# A helical minibinder against cytochrome c class I

The surface this binder covers, on a class I cytochrome c from Betaproteobacteria, is made of a helical stretch and neighboring loops. It mixes polar side chains with methionine, leucine and proline.

Target sequence: MTLVRPALMGLFAAACLTTGAAQAADGLTVYNQNCAMCHVPGLANAPKFGDKEAWTPRVKTGRDALLQAAIKGKGAMPPKGGNPKLSDDEIGAALDHMLVAVK

Starting binder, 83 residues: SAELERQLRFSYEAQLFAIRQRFQGDEERIRRVFREFREVYEELLREFRRRARGLSREEAERILVEIAFELFRRNRELIERNN

Co-folded model of the target and the binder:
Amino acid sequence: MTLVRPALMGLFAAACLTTGAAQAADGLTVYNQNCAMCHVPGLANAPKFGDKEAWTPRVKTGRDALLQAAIKGKGAMPPKGGNPKLSDDEIGAALDHMLVAVK
Amino acid sequence: SAELERQLRFSYEAQLFAIRQRFQGDEERIRRVFREFREVYEELLREFRRRARGLSREEAERILVEIAFELFRRNRELIERNN
């Protein structure tokens, strides 16, 4: 009975370290806070959210190419949507949110 | 033109949604930040109108991009100040 609790405490400490590294980026939140300001209205010819025709030729370049364009910038779209604090994973989650809307 | 001003307005409205999402549950802070951001939007809309007057569509679009990114930068500053 008491022997199980020490093992759980040790396992819990290791789990805390691993859970601290495992947070997935919230694509909807990242999109709304960093991307929607251009992708909702189609500002500067940004492909509008949900516009399958506008997104079709872009999707054909592949997810990796789209991700690199978002990270590095392309045309009027600045690097990381204008927020240098975004991680690559956060940008990828926002991209996936936009891609799901036009699958 | 009226289309470009509509694009700026929609960008502003998308950013209002981002403010509400960021401070969900704190209605007094949301109202304060909305008031400040509306003032920024109205200032930048006036600047867009002044700078775009008499320009081609293409030239006005370049100004719109500048103004829209300034609006976004000011939004991020407002959010940071009100954290």
């Amino acid at each position: 009975m008491t022997l199980v609790r020490p093992a759980l405490m040790g396992l819990f400490a290791a789990a805390c370290l691993t859970t601290g590294a495992a947070q997935a980026a919230d694509g909807l939140t990242v999109y709304n806070q960093n991307c929607a300001m251009c992708h909702v209205p189609g500002l500067a010819n940004a492909p509008k959210f949900g516009d399958k025709e506008a997104w079709t030729p872009r999707v054909k370049t592949g997810r990796d190419a789209l991700l690199q364009a978002a990270i590095k910038g392309k045309g009027a779209m600045p690097p990381k949507g204008g927020n240098p604090k975004l991680s690559d994973d956060e940008i990828g989650a926002a991209l996936d949110h936009m891609l799901v809307a036009v699958k | 033109s009226a289309e470009l001003e509509r694009q700026l307005r929609f960008s502003y409205e998308a950013q209002l949604f981002a403010i509400r999402q960021r401070f969900q549950g704190d209605e007094e802070r949301i109202r304060r930040v909305f008031r400040e951001f509306r003032e920024v939007y109205e200032e930048l809309l006036r600047e867009f109108r002044r700078r775009a007057r008499g320009l081609s569509r293409e030239e006005a679009e370049r100004i719109l991009v500048e103004i829209a990114f300034e609006l976004f930068r000011r939004n991020r500053e407002l959010i940071e100040r009100n954290n």

The binder uses helices 1 and 3 to meet the target around helical Met37 and the loops carrying Pro41, Leu43 and Pro78. All structures here are computed, and every change in binding is a prediction rather than a measurement. Each step makes one or two replacements in the running best and is compared with it.

## Along helix 3

Step 1. Ala68Val in the binder is expected to lower affinity for the target. Ala68, on helix 3, rests against target Leu43. Valine adds two methyl groups, and the variant cannot be placed reliably, so there are no new contacts to explain the loss. Alanine stays.

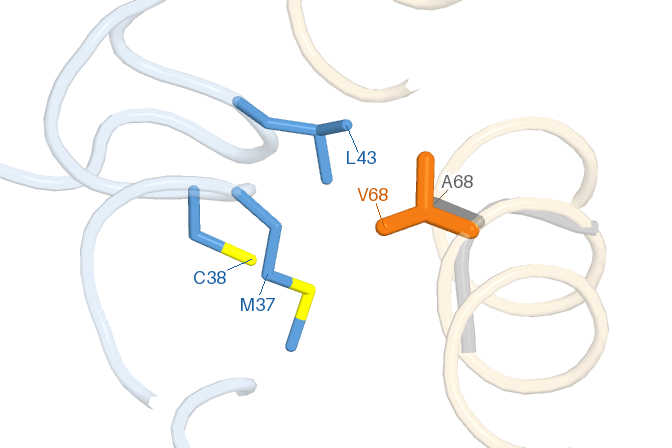
Ala68Val laid onto the earlier pose near target Met37, Cys38 and Leu43, with the old side chain gray, the new one orange and target residues blue. The close-ups each come from a single predicted structure, whose polar contacts are dashed; a bond that most other predictions lack is treated as absent in the text.

Step 2. With Ile79Gln, predicted binding is enhanced. Ile79, near the end of helix 3, has no consistent partner, whereas glutamine just reaches target Gln33. An amide probably suits this polar edge better than a hydrocarbon does. The variant becomes the running best.

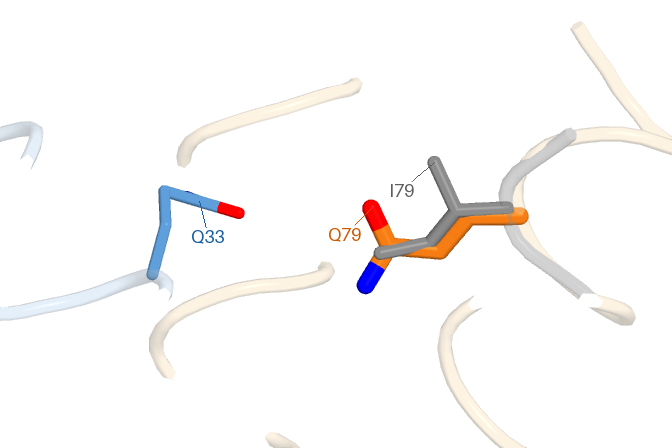
Ile79Gln beside target Gln33, with the old binder laid onto the new pose.

## Where both helices meet the loops

Step 3. Taken together, Gln7Val + Ala18Thr are predicted to disfavor binding strongly. On helix 1, Gln7 lies against target Pro41 and Leu43, while Ala18 touches target Gln33 and makes a backbone hydrogen bond with it. The variant has no dependable pose and is dropped. Both new residues branch at the beta carbon, which helices tend to accommodate poorly, but either could be responsible.

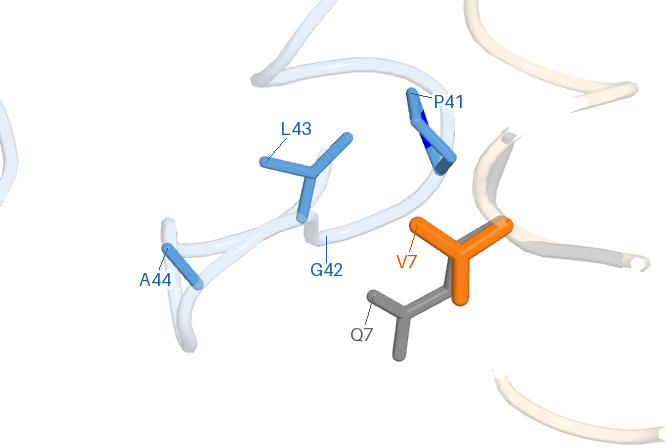
Gln7Val laid onto the earlier pose, beside the target loop from Pro41 to Ala44.

Step 4. Ala68Val, now alongside Gln79, is expected to leave affinity about intact. Valine keeps alanine's contact with target Leu43, and binder Val65 trades target Ala44 for Leu43. The exchange brings no clear gain, so the running best keeps alanine.

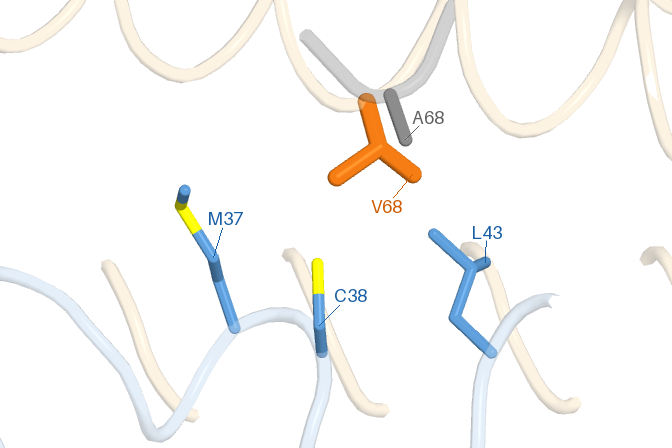
Ala68Val with target Met37, Cys38 and Leu43.

Step 5. With Arg76Tyr, predicted binding is greatly diminished. Arg76, on helix 3, only grazes target Asn34 and Asn83, yet with tyrosine the binder's placement becomes uncertain. A large, rigid ring may fit this polar rim less easily than a flexible chain. Arginine is retained.

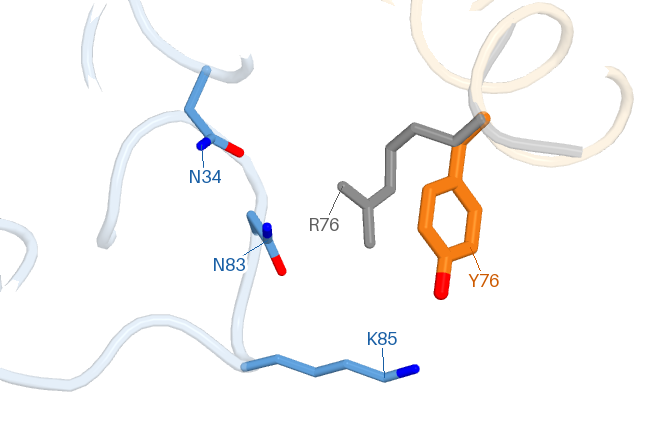
Arg76Tyr laid onto the earlier pose, near target Asn34, Asn83 and Lys85.

## Around target Asn32 and Gln33

Step 6. Taken on its own, Gln21Ile appears to disfavor modelled binding. Gln21, on helix 1, brushes target Asn32 and Gln33. Isoleucine settles against Asn32, but its side chain cannot form hydrogen bonds, which may matter more among amides than closer packing. Glutamine stays.

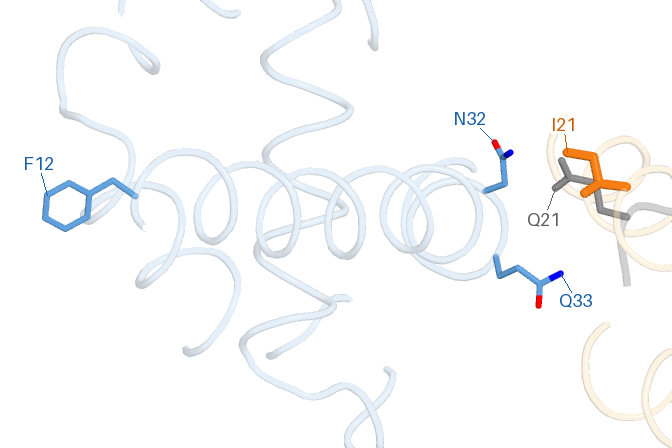
Gln21Ile with target Phe12, Asn32 and Gln33.

Step 7. Ala18Ile + Phe69Leu are expected to lower affinity. Ile18 loses alanine's hold on target Gln33. On helix 3, Phe69 spans target Met37 and Pro78, while leucine reaches only Met37.

The binder also shifts. Its Ser11 and Gln15 stop packing against target Met37, and its Ala14 leaves target Ala36. In exchange, binder Gln7 hydrogen-bonds to the target backbone at Ala44, and binder Val65 and Phe72 meet target Pro78 and Gln33, respectively. The central contacts seem worth more than these new ones, though neither replacement can be singled out. Neither is kept.

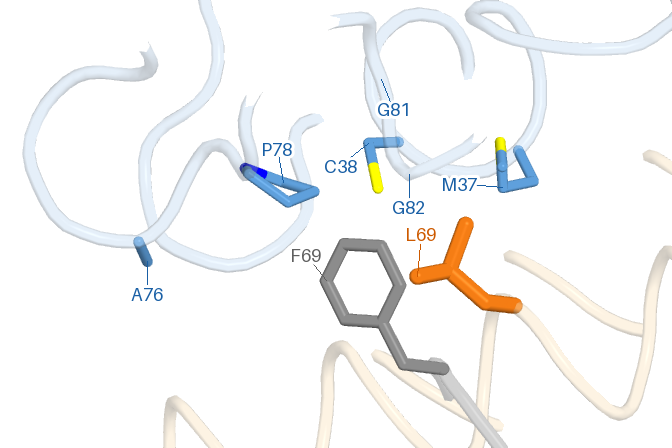
Phe69Leu with target Met37, Cys38, Pro78 and Gly82.

Step 8. With Gln21Arg, predicted binding is sharply diminished. Glutamine's light contacts with target Asn32 and Gln33 give way to a complex with no trustworthy arrangement. Since isoleucine also fares worse, the site may prefer a neutral, polar side chain of moderate length. The running best is unchanged.

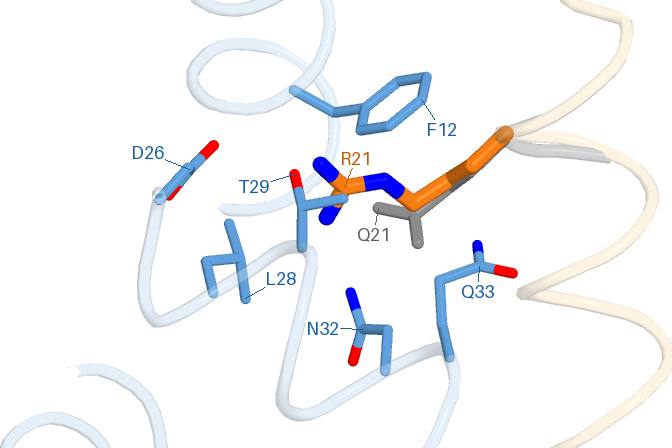
Gln21Arg laid onto the earlier pose, near target Thr29, Asn32 and Gln33.

## Helix 1 across target Met37 and Pro41

Step 9. By itself, Ser11Met is predicted to disfavor binding strongly. Binder Ser11 nestles against target Met37 and hydrogen-bonds to its backbone. Methionine has no hydroxyl and needs more room, which may be why the variant finds no reliable position. Serine stays.

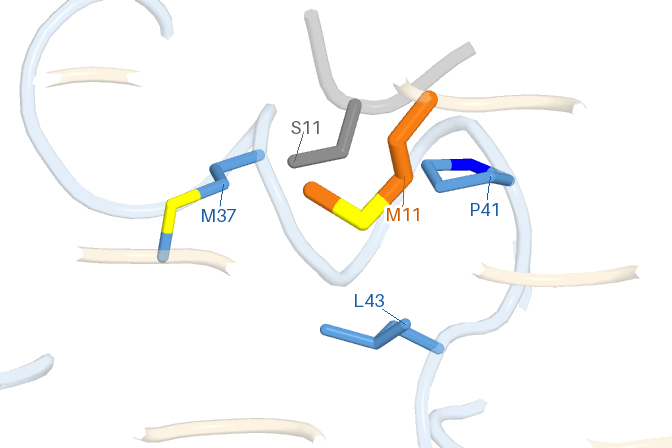
Ser11Met with target Met37, Pro41 and Leu43.

Step 10. Phe10Glu + Phe17Glu are expected to raise affinity by a large margin. The two helix 1 rings lie against target Pro41 and Asn32, respectively. Glu10 keeps the Pro41 contact, Glu17 only skims Asn32, and binder Val65 loses target Ala44.

These contacts do not explain the gain. Perhaps both positions are exposed enough to suit a charged side chain better than an aromatic one, but their contributions cannot be separated. Both replacements enter the running best.

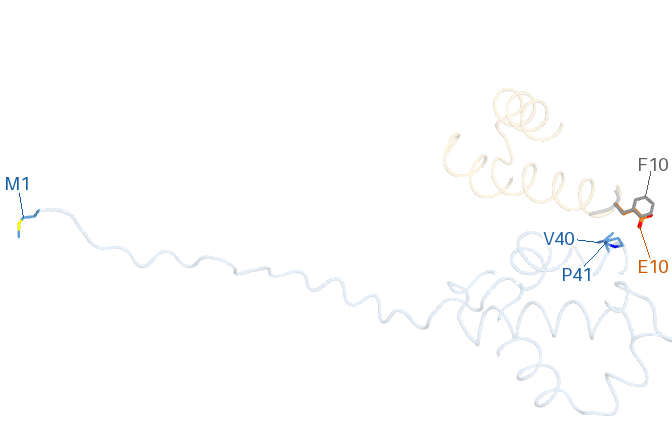
Phe10Glu with target Met1, Val40 and Pro41.

Step 11. With Ser11Asp, computed binding is greatly diminished. Serine again bonds to the backbone of target Met37, whereas the aspartate variant cannot be positioned with confidence. Aspartate is shorter than methionine, but its charge is costly to bury. Both results suggest a snug site for a small, neutral hydrogen-bonding group, and serine remains.

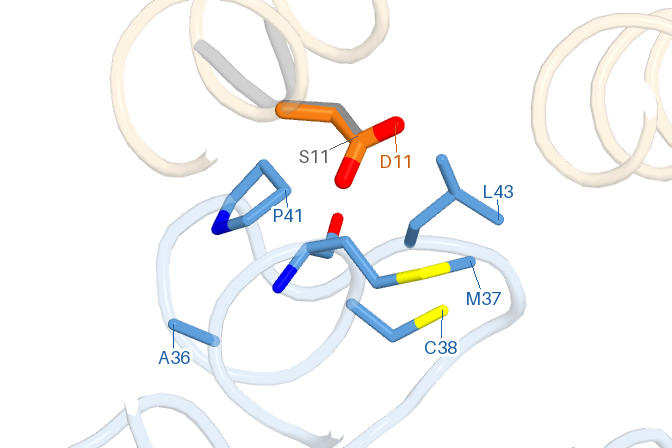
Ser11Asp laid onto the earlier pose, near target Ala36, Met37, Cys38 and Pro41.

## The nonpolar center and its borders

Step 12. Added on its own to the current running best, Ala68Val appears to favor modelled binding. Alanine touches only target Leu43, while valine now reaches Met37 too. Binder Val65 gains target Leu43, and binder Phe69 gains target Cys38, suggesting a more closely packed center. Valine is carried forward.

The same replacement is unfavorable in step 1 and neutral in step 4. Its value depends on the rest of the binder, perhaps through small differences in how the helices sit.

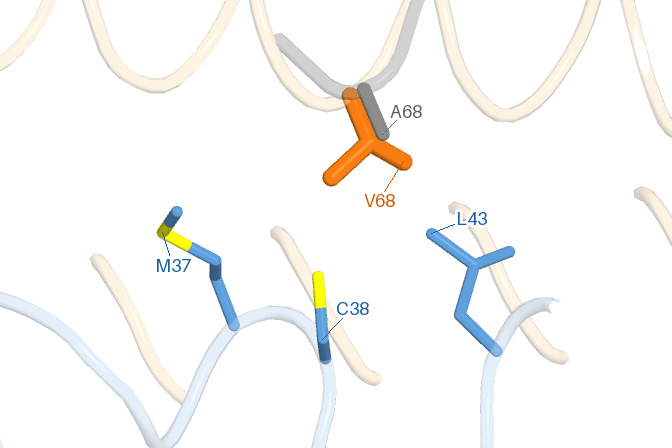
Ala68Val beside target Met37, Cys38 and Leu43.

Step 13. Gln7Ile is expected to leave affinity essentially intact. In this design, Gln7 touches target Pro41 and hydrogen-bonds to its backbone. Isoleucine gives up that bond but lies against both Pro41 and Leu43, so nonpolar contact plausibly offsets the loss. The running best keeps glutamine.

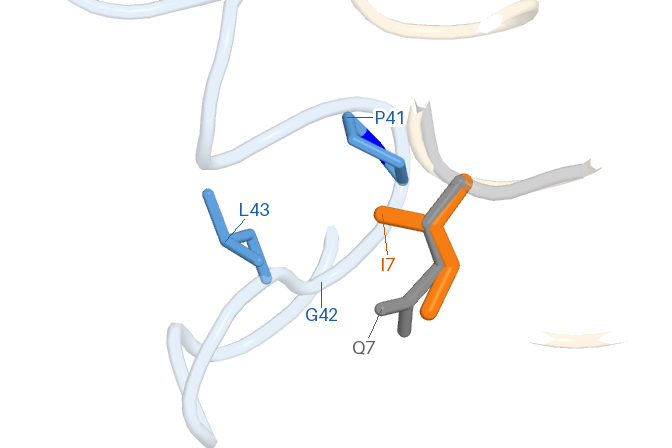
Gln7Ile with target Pro41, Gly42 and Leu43.

Step 14. With Arg76His, predicted binding is about preserved. Arginine now grazes target Gln33 and Asn83, while histidine makes no lasting contact. Binder Gln79 also loses the hydrogen bond it has by now formed with target Gln33. These rim contacts seem dispensable here, so tyrosine's earlier penalty may reflect its larger ring more than the loss of arginine. Histidine is not adopted.

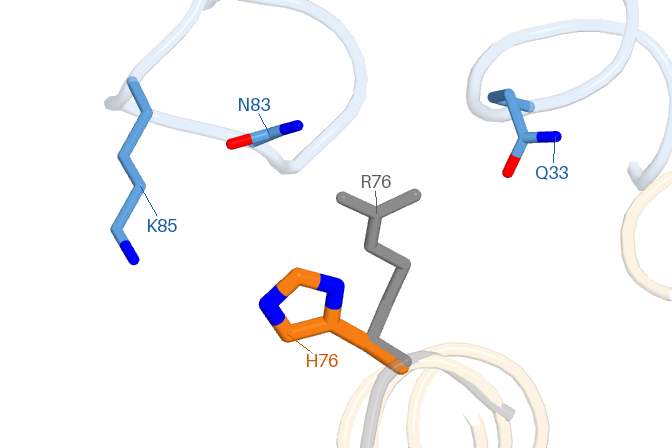
Arg76His with target Gln33, Asn83 and Lys85.

Step 15. Together, Ser11Met + Phe69Arg are predicted to disfavor binding strongly. Met11 meets target Pro41 and Leu43, without serine's bond to Met37. Arg69 keeps target Met37 but exchanges Cys38 and Pro78 for contact with Gly82, including a hydrogen bond to its backbone.

The pose moves. Binder Gln7 leaves target Pro41 to bond with the Ala44 backbone, binder Arg62 and Val65 reach target Ala76 and Pro78, and binder Ala14 loses target Ala36 and Val40. Ser11Met is already damaging alone in step 9, so arginine's share is unknown. The pair is discarded.

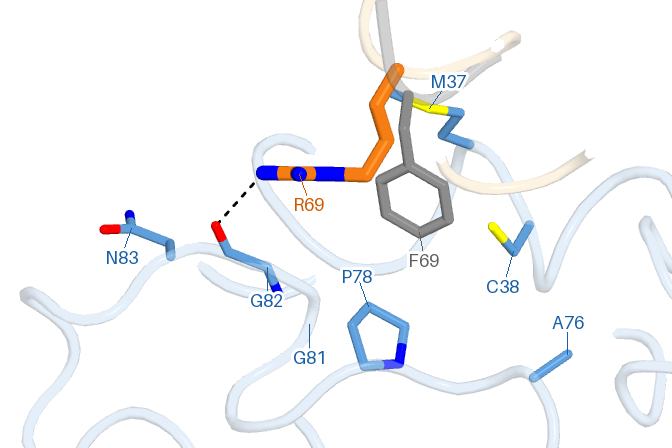
Phe69Arg with target Met37, Cys38, Pro78 and Gly82.

Step 16. Gln7Val + Ala14Phe are expected to lower affinity greatly. Gln7 holds target Pro41, and Ala14, in the middle of helix 1, fits against target Ala36 and Val40. No convincing pose emerges for the variant, which is not kept. A phenyl ring may crowd the space a methyl group fills, but Gln7Val is never tested alone and may contribute.

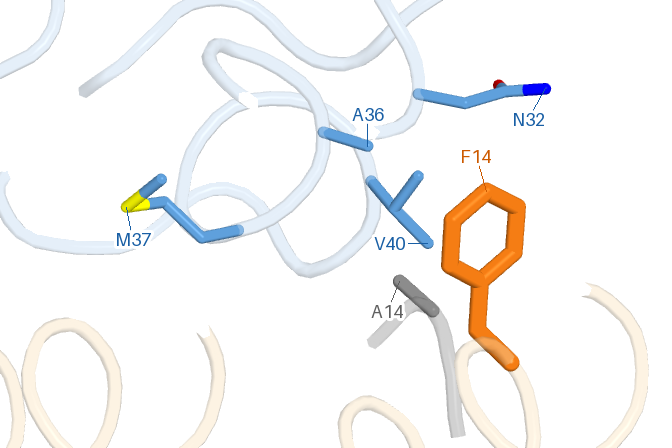
Ala14Phe with target Asn32, Ala36, Met37 and Val40.

## The interface as a whole

The overall best carries Phe10Glu + Phe17Glu + Ala68Val + Ile79Gln. It is predicted to bind far better than the start, and its interface is modelled with confidence.

Final binder: SAELERQLRESYEAQLEAIRQRFQGDEERIRRVFREFREVYEELLREFRRRARGLSREEAERILVEIVFELFRRNRELQERNN

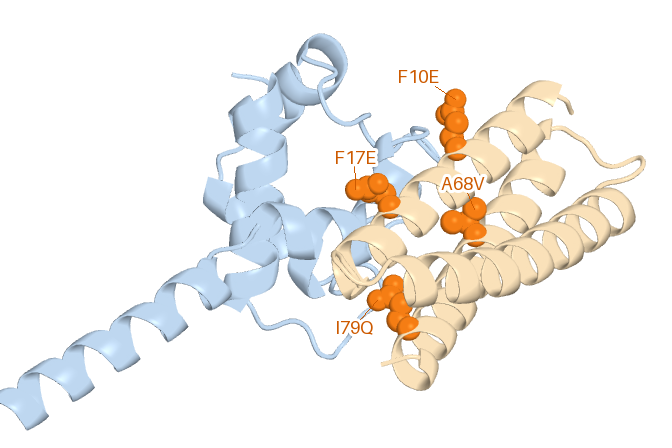
The whole final complex, with the target pale blue, the binder pale orange and the side chains that differ from the start as orange spheres.

The predictions favor a nonpolar face on helix 3. Binder Leu64, Val65 and Val68 cover target Leu43, while binder Val68, Phe69 and Phe72 gather around target Met37, with Phe69 extending to Cys38 and Pro78. Valine at 68 helps only in the design that already has the other three replacements.

On helix 1, they favor a small serine at 11, bonded to the backbone of target Met37, a residue that binder Gln15 also touches. Methionine and aspartate are best avoided at 11. Alanine is the safer choice at 14 and 18, although larger residues there are tested only in pairs.

Around that center, the predictions mostly favor polar side chains: glutamates at 10 and 17 taken together, glutamine at 79 bonding to target Gln33, and glutamine at 21 bonding to target Thr29 and Gln33. Position 7 accepts glutamine or isoleucine, and 76 accepts arginine or histidine. At these edges, the choices to avoid are tyrosine at 76 and isoleucine or arginine at 21.